The starting design is a 94-residue minibinder that lays two of its helices against the bacterial sulfur carrier protein ThiS. All structures and binding effects described here are computed, and experiments might show otherwise.

Target sequence: MKVVINGKSKEIPQDISVKALLEEMGLGRDGVAVAVNRKVVPKSKHLTTGIPDGATIEVIRAVGGG

Starting design: PAYLRMDKKELRQAFLNVAETLKDIYGNRLGVDFDRVLAELRNEEATNEEYVATMRRIAERVSSRALREFDEAAERGLKPDDLGLEALKIVMRN

Backbone model:
Amino acid sequence: MKVVINGKSKEIPQDISVKALLEEMGLGRDGVAVAVNRKVVPKSKHLTTGIPDGATIEVIRAVGGG
Amino acid sequence: PAYLRMDKKELRQAFLNVAETLKDIYGNRLGVDFDRVLAELRNEEATNEEYVATMRRIAERVSSRALREFDEAAERGLKPDDLGLEALKIVMRN
Repeated sequence: MKVVINGKSKEIPQDISVKALLEEMGLGRDGVAVAVNRKVVPKSKHLTTGIPDGATIEVIRAVGGG
Repeated sequence: PAYLRMDKKELRQAFLNVAETLKDIYGNRLGVDFDRVLAELRNEEATNEEYVATMRRIAERVSSRALREFDEAAERGLKPDDLGLEALKIVMRN
């Protein structure tokens, strides 16, 4: 299915969670925040939050992290 | 102010999501008592002004710039989720 991640179109597997998406991007580390369709998804909900087809996803990293 | 017209349940939930995220990322490194912040946001009898004040204290602990950016965002006619997301970005980029 097709989504927009940080302004770039990407195809991702269907029925994938926020946690699985971050793992595919190599971003399963601390210091990362995620919003799906402009709603912030806390880490406690990453495993249980699905990504709808056509979603807009923002992945935000803390500034000043080396 | 625009936040007084926001749906209270939506604003509270948006700020809860943000506070949980910031606690997870920063822990004690901001000098913010996130347990107290979350308790204030979980109080369903609080007002939108009180929820905004709670989040404003986080921005204040980050920097004077973050506080100004938060105050400006809170005065725009954003939807609750958008204000939450902007507050998150303000903290993380400062």

Helices 1 and 5 of the binder meet a largely nonpolar patch formed by target residues A33, A35, V40 and I60. From helix 1, binder V18 rests on target V40, T21 on A33, and I25 on G31 and A33. Binder N17 hydrogen bonds to the backbone of target V40 and, like its neighbor E20, lies against target P42. From helix 5, binder L85 covers target A35, R38 and V40, while L88 covers A33 and V40. Binder M92 spans target A33, I60, R61 and A62 and makes a backbone hydrogen bond with V63. Salt bridges surround the patch, joining binder D24, D81, D82 and K89 to target K43, K39, R38 and E58, respectively. Each mutant is compared with the parent sequence, meaning the best design at that point, and all mutations are in the binder.

Mutant D81Y/L85D/R93F seems to hurt predicted binding severely. In the parent, D81 pairs with target K39, L85 sits against target A35, R38 and V40, and R93 only grazes target V63. The mutant cannot be placed reliably on the target, so its contacts are unknown. Tyrosine cannot keep the salt bridge, and aspartate at 85 would bring a charge into a mostly nonpolar site, where shedding its water is costly. Either could contribute, as could R93F, and the three effects cannot be separated. None of the mutations is kept.

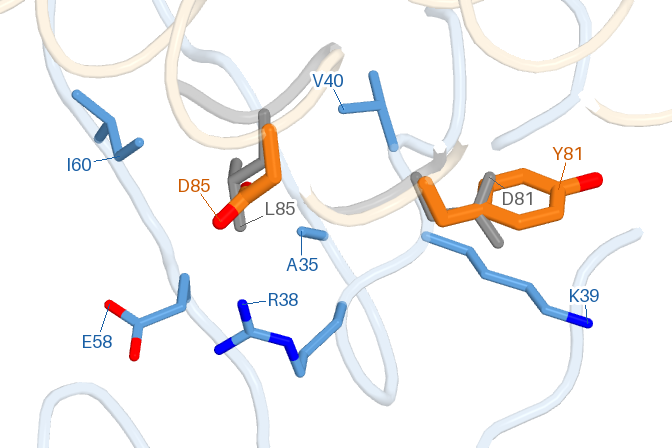
L85D and D81Y near target A35, R38, K39 and V40, with old side chains in gray, new ones in orange and target residues in blue. Throughout, dashed lines are the polar contacts of just the one model drawn; only those that persist from model to model count as bonds in the text.

Mutant D82N is predicted to leave affinity for the target about as it is. The salt bridge from D82 to target R38 gives way to a hydrogen bond, and N82 also lies against that arginine. Asparagine is close to aspartate in size and can still accept a hydrogen bond, which suggests that a neutral polar partner serves R38 about as well as a charged one. The parent sequence stands.

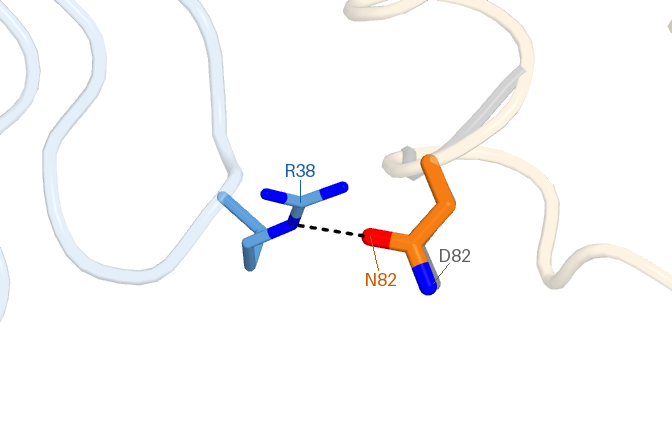
D82N beside target R38.

The sequence containing A74L is expected to bind the target with much the same tightness. Position 74 is in helix 4, and neither alanine nor leucine makes lasting contact with the target from there. Binder D82 gains some packing against target R38, but this indirect change brings no clear benefit, and A74 is retained.

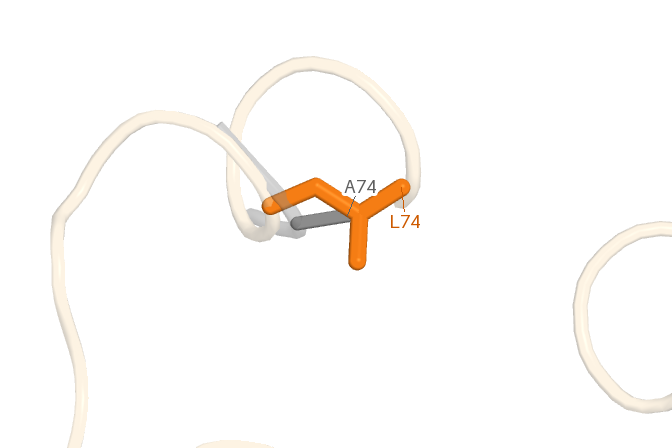
A74L, with no target residue near enough to be drawn.

In essence, E20S moves predicted binding neither up nor down. The glutamate in helix 1 lies against target P42, whereas the shorter serine scarcely reaches it. Giving up most of this contact, along with the negative charge, costs little, so position 20 appears to be peripheral. The mutation is not adopted.

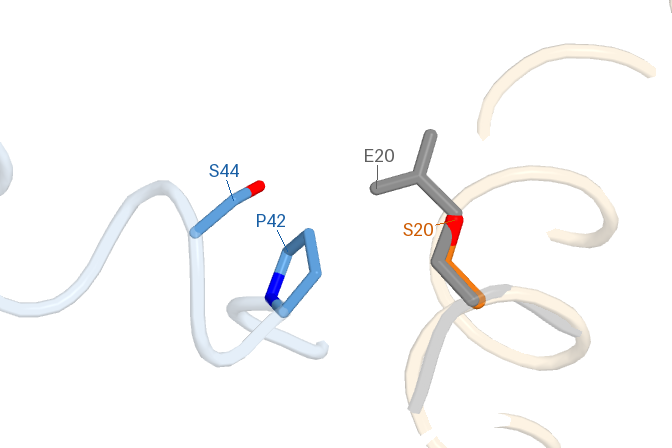
E20S with target P42 and S44.

Mutant E20Y seems not to matter for predicted binding. Tyrosine keeps the contact that glutamate makes with target P42. Aromatic rings often stack well against proline, but no advantage emerges here. Taken with the serine result, this suggests that the site accepts both small and large side chains without rewarding either. E20 remains in the parent sequence.

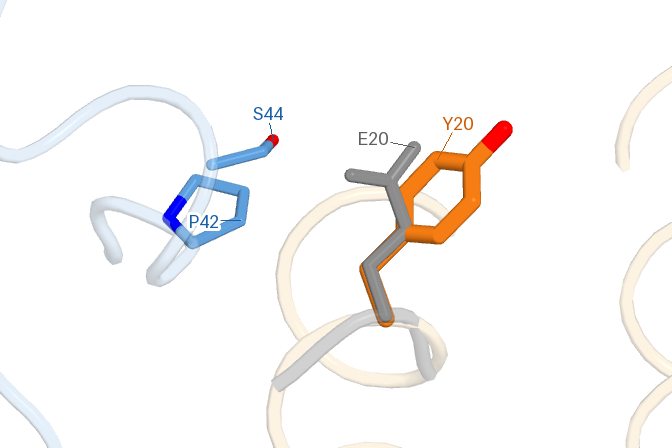
E20Y with target P42 and S44.

Mutant M92L leaves modelled affinity for the target essentially unchanged. Leucine, in helix 5, keeps the contacts with target I60 and A62 and the backbone hydrogen bond with V63, but loses methionine's reach to A33 and R61. Elsewhere, the salt bridge between binder D24 and target K43 disappears. A shorter, branched hydrophobic residue therefore appears sufficient, perhaps because it still covers I60 and A62. With no gain, M92 stays.

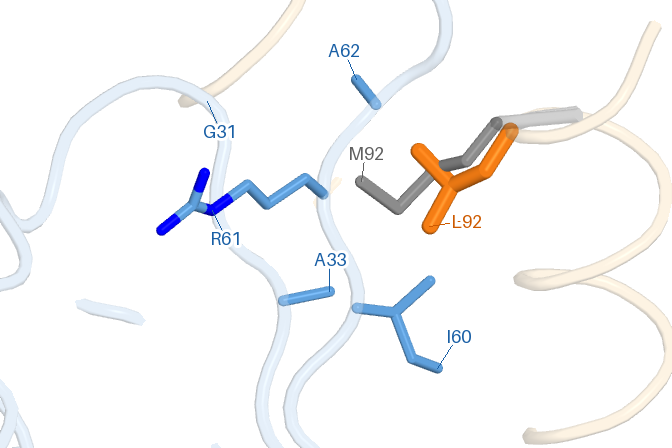
M92L among target A33, I60, R61 and A62.

The sequence containing A2P/K23R/N43D is predicted to bind the target more tightly. Binder positions 2 and 43 are in loops and position 23 is in helix 1, and none is in sustained contact with the target before or after mutation. The one change at the interface is the loss of the salt bridge from binder D24 to target K43, so the contacts do not explain the improvement. Proline may stiffen the start of the chain, and the added acid may suit a target face rich in lysine and arginine, but these are conjectures and no single mutation can be credited. All three are carried forward in the new parent sequence.

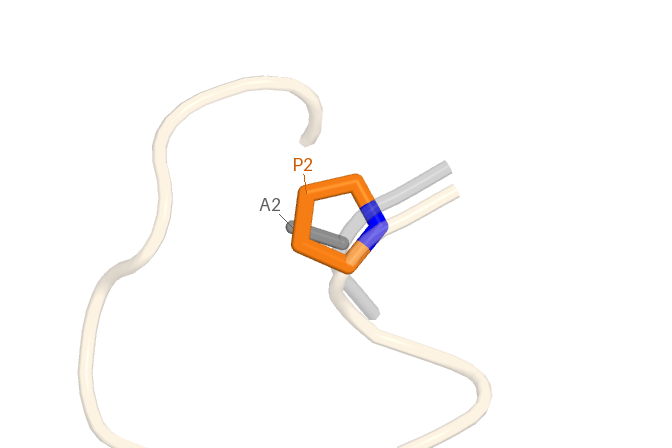
A2P, with no target residue within drawing range.

In effect, V18A pushes predicted binding in neither direction. Valine in helix 1 rests on target V40, and alanine makes only a glancing contact with it. Trimming a hydrophobic side chain at an interface often carries a penalty, but binder N17, L85 and L88 also cover V40 in the parent, which may make the valine dispensable. V18 is retained.

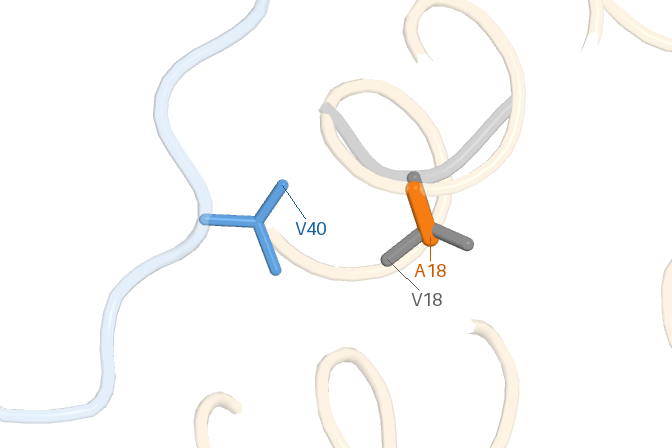
V18A next to target V40.

Mutant A74L, now made in the parent that carries A2P/K23R/N43D, appears to have no bearing on predicted binding. Once more, neither side chain engages the target. The agreement between the two backgrounds suggests that extra hydrophobic bulk at this helix 4 position offers the interface nothing, and the parent is unchanged.

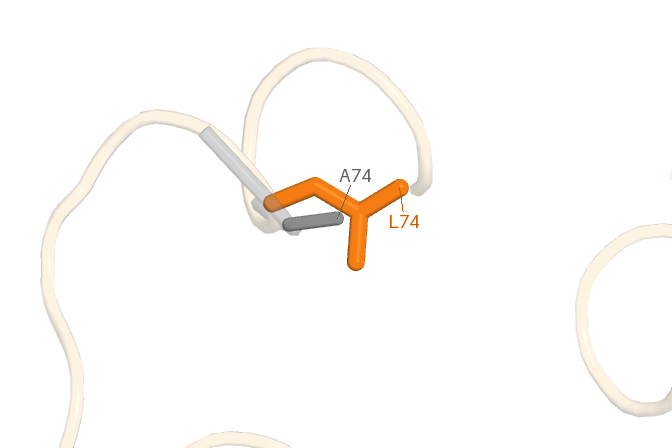
A74L in the A2P/K23R/N43D background, with no target residue close enough to show.

Mutant N17D is computed to have about the same affinity for the target as its parent. Asparagine hydrogen bonds to the backbone of target V40 and lies against V40 and P42. Aspartate keeps only the P42 contact and forms a salt bridge with target K45. Unlike the amide, the carboxylate cannot donate a hydrogen bond, but it can pair with lysine, and the loss and the gain plausibly offset each other. N17 stays.

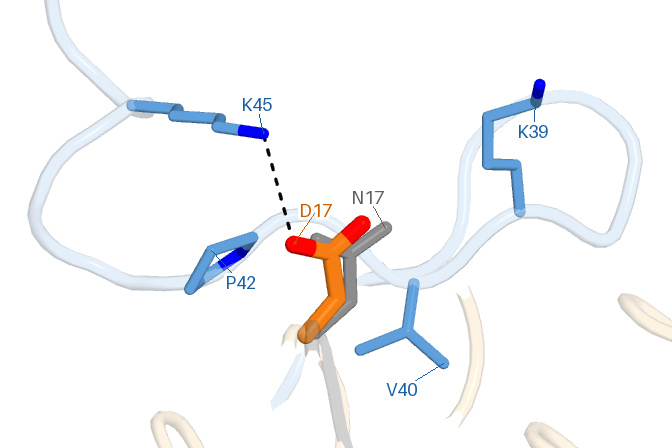
N17D with target K39, V40, P42 and K45.

The sequence containing D81N/D82F/K89L is predicted to bind the target far more loosely. In the parent, these helix 5 residues form salt bridges with target K39, R38 and E58, respectively, and K89 also lies against target I60. No dependable binding mode emerges for the mutant. Leucine would remove the like-charge approach of K89 to target R38, but all of this helix's salt bridges go at the same time. Because D82N alone is tolerated, loss of the charge at 82 is unlikely to be the whole cause. The cumulative loss of charge pairing or the bulky phenylalanine may be responsible. The mutations are discarded.

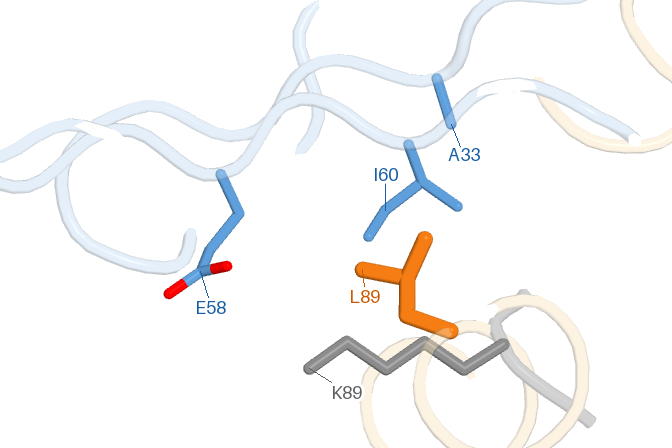
K89L near target A33, E58 and I60.

Overall, L30R pushes predicted binding upward. Position 30 lies in a binder loop near the target's terminal G65 and G66, but neither leucine nor arginine holds a persistent contact with the target, so direct interactions do not account for the gain. One possibility is that a charged side chain suits this loop better than a hydrophobic one. R30 joins the three earlier mutations in the parent sequence.

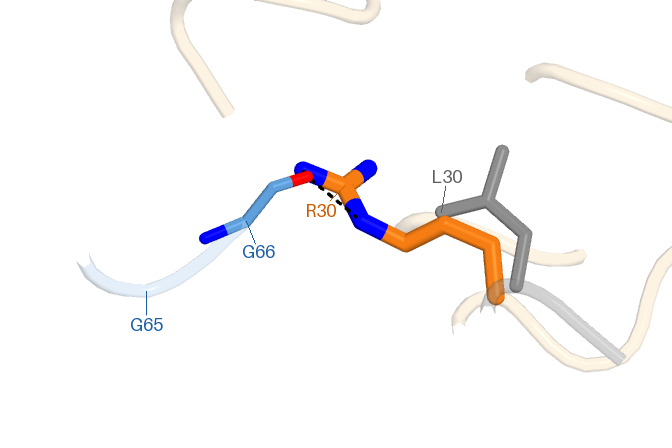
L30R near target G65 and G66.

Mutant E20I seems to make little difference to predicted binding. In the current parent, E20 both lies against target P42 and hydrogen bonds to target S44. Isoleucine keeps the first contact but cannot make the second, while binder T21 gains a contact with target V40. Serine, tyrosine and isoleucine all perform much like glutamate, which points to a permissive position at the rim of the interface. E20 is kept.

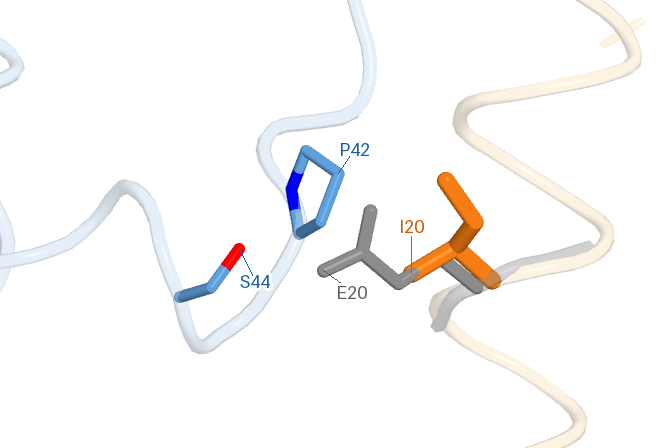
E20I with target P42 and S44.

Mutant Y26F leaves expected affinity for the target roughly where it was. The tyrosine in helix 1 only brushes target A62, whereas phenylalanine, lacking the hydroxyl, settles against it. At the same time, binder M92 loses its contact with target A33. Nonpolar packing seems to be redistributed with no net benefit, and Y26 remains.

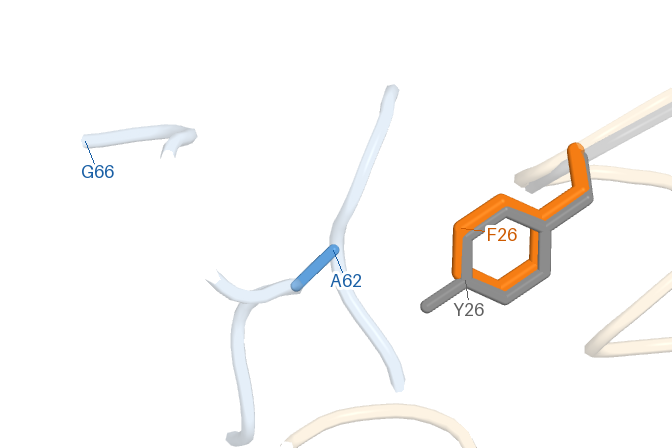
Y26F with target A62 and G66.

The sequence containing T21N/I25A/L85N binds the target much more loosely in the prediction, and the binder shifts position. T21 leaves target A33, and N21 instead lies against target R61 and hydrogen bonds to its backbone. I25 gives up target G31 and A33, with A25 meeting I60. L85 leaves target A35, R38 and V40, and N85 contacts A62 and V63, hydrogen bonding to the backbone of the latter. Binder Y26 and L88 move onto target I60 and M92 onto target E58, while binder N17 loses its hold on target V40 and E20 comes off P42.

The new hydrogen bonds do not appear to compensate. A likely reason is that smaller or more polar side chains no longer complement the nonpolar patch. This would fit the poor result of the mutant containing L85D, although neither mutant isolates position 85. The parent sequence is retained.

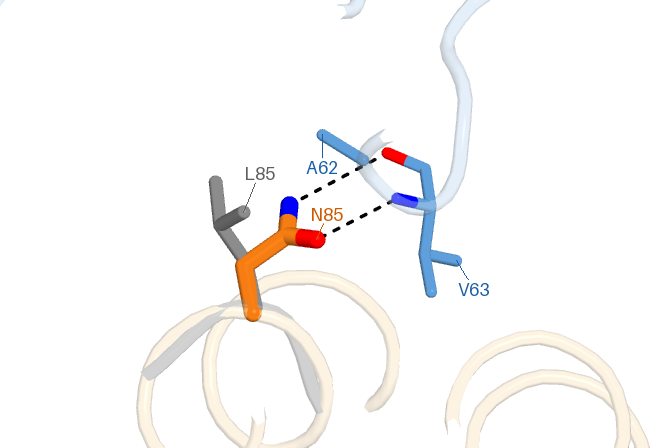
L85N with target A62 and V63, the parent binder being overlaid on the mutant's pose.

On balance, Q13R leaves predicted binding unmoved. Glutamine in helix 1 makes only marginal contact with target K45, and arginine forms no stable contact with the target. A positive side chain has little to gain beside a lysine, and there is evidently little to lose at this position. The mutation is not kept.

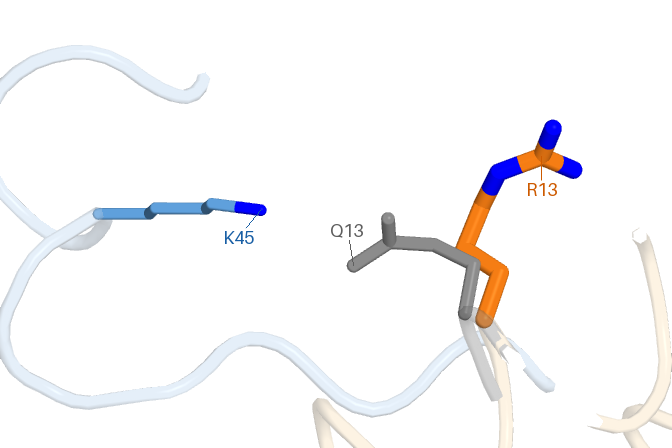
Q13R near target K45.

The best design overall carries A2P/K23R/L30R/N43D. It is predicted to bind far better than the starting design, and its interface is modelled with confidence.

Final design: PPYLRMDKKELRQAFLNVAETLRDIYGNRRGVDFDRVLAELRDEEATNEEYVATMRRIAERVSSRALREFDEAAERGLKPDDLGLEALKIVMRN

None of the retained mutations makes lasting contact with the target, and the interface is largely the original one. Binder E20 has gained a hydrogen bond to target S44, while the D24 contact with target K43 and the M92 backbone hydrogen bond with target V63 are absent. These differences offer no clear explanation for the size of the predicted gain.

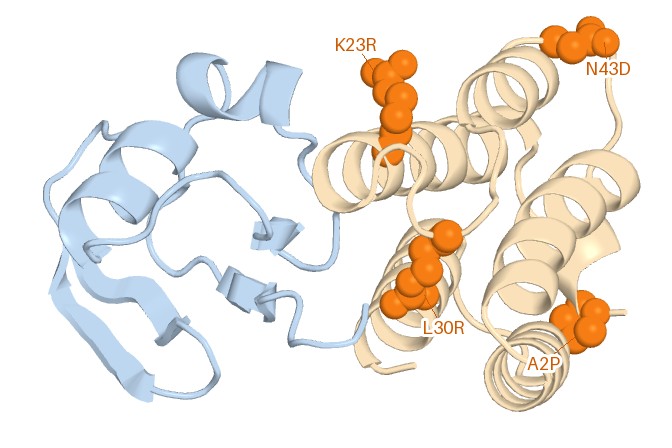
The whole final complex, with the target in pale blue, the binder in pale orange and the side chains that differ from the start as orange spheres.

For this target, the predictions favor a binder that covers the patch at A33, A35, V40 and I60 with largely nonpolar side chains. Binder T21, I25, L85, L88 and M92 provide that cover, with leucine an acceptable substitute at 92 and alanine tolerated in place of the neighboring V18. Around the patch, they favor keeping complementary partners for the target's charges: binder D81 for K39, aspartate or asparagine at 82 for R38, and K89 for E58. Binder position 17 can use asparagine to reach the backbone of target V40 or aspartate to reach K45. Positions 13, 20, 26 and 74 accept the substitutions tried without benefit, and the favored residues away from the contact surface are R30 and, as a group, P2, R23 and D43. The predictions argue against combinations that shrink the central side chains or make them more polar, particularly those that replace L85, and against stripping the salt bridges from helix 5 all at once.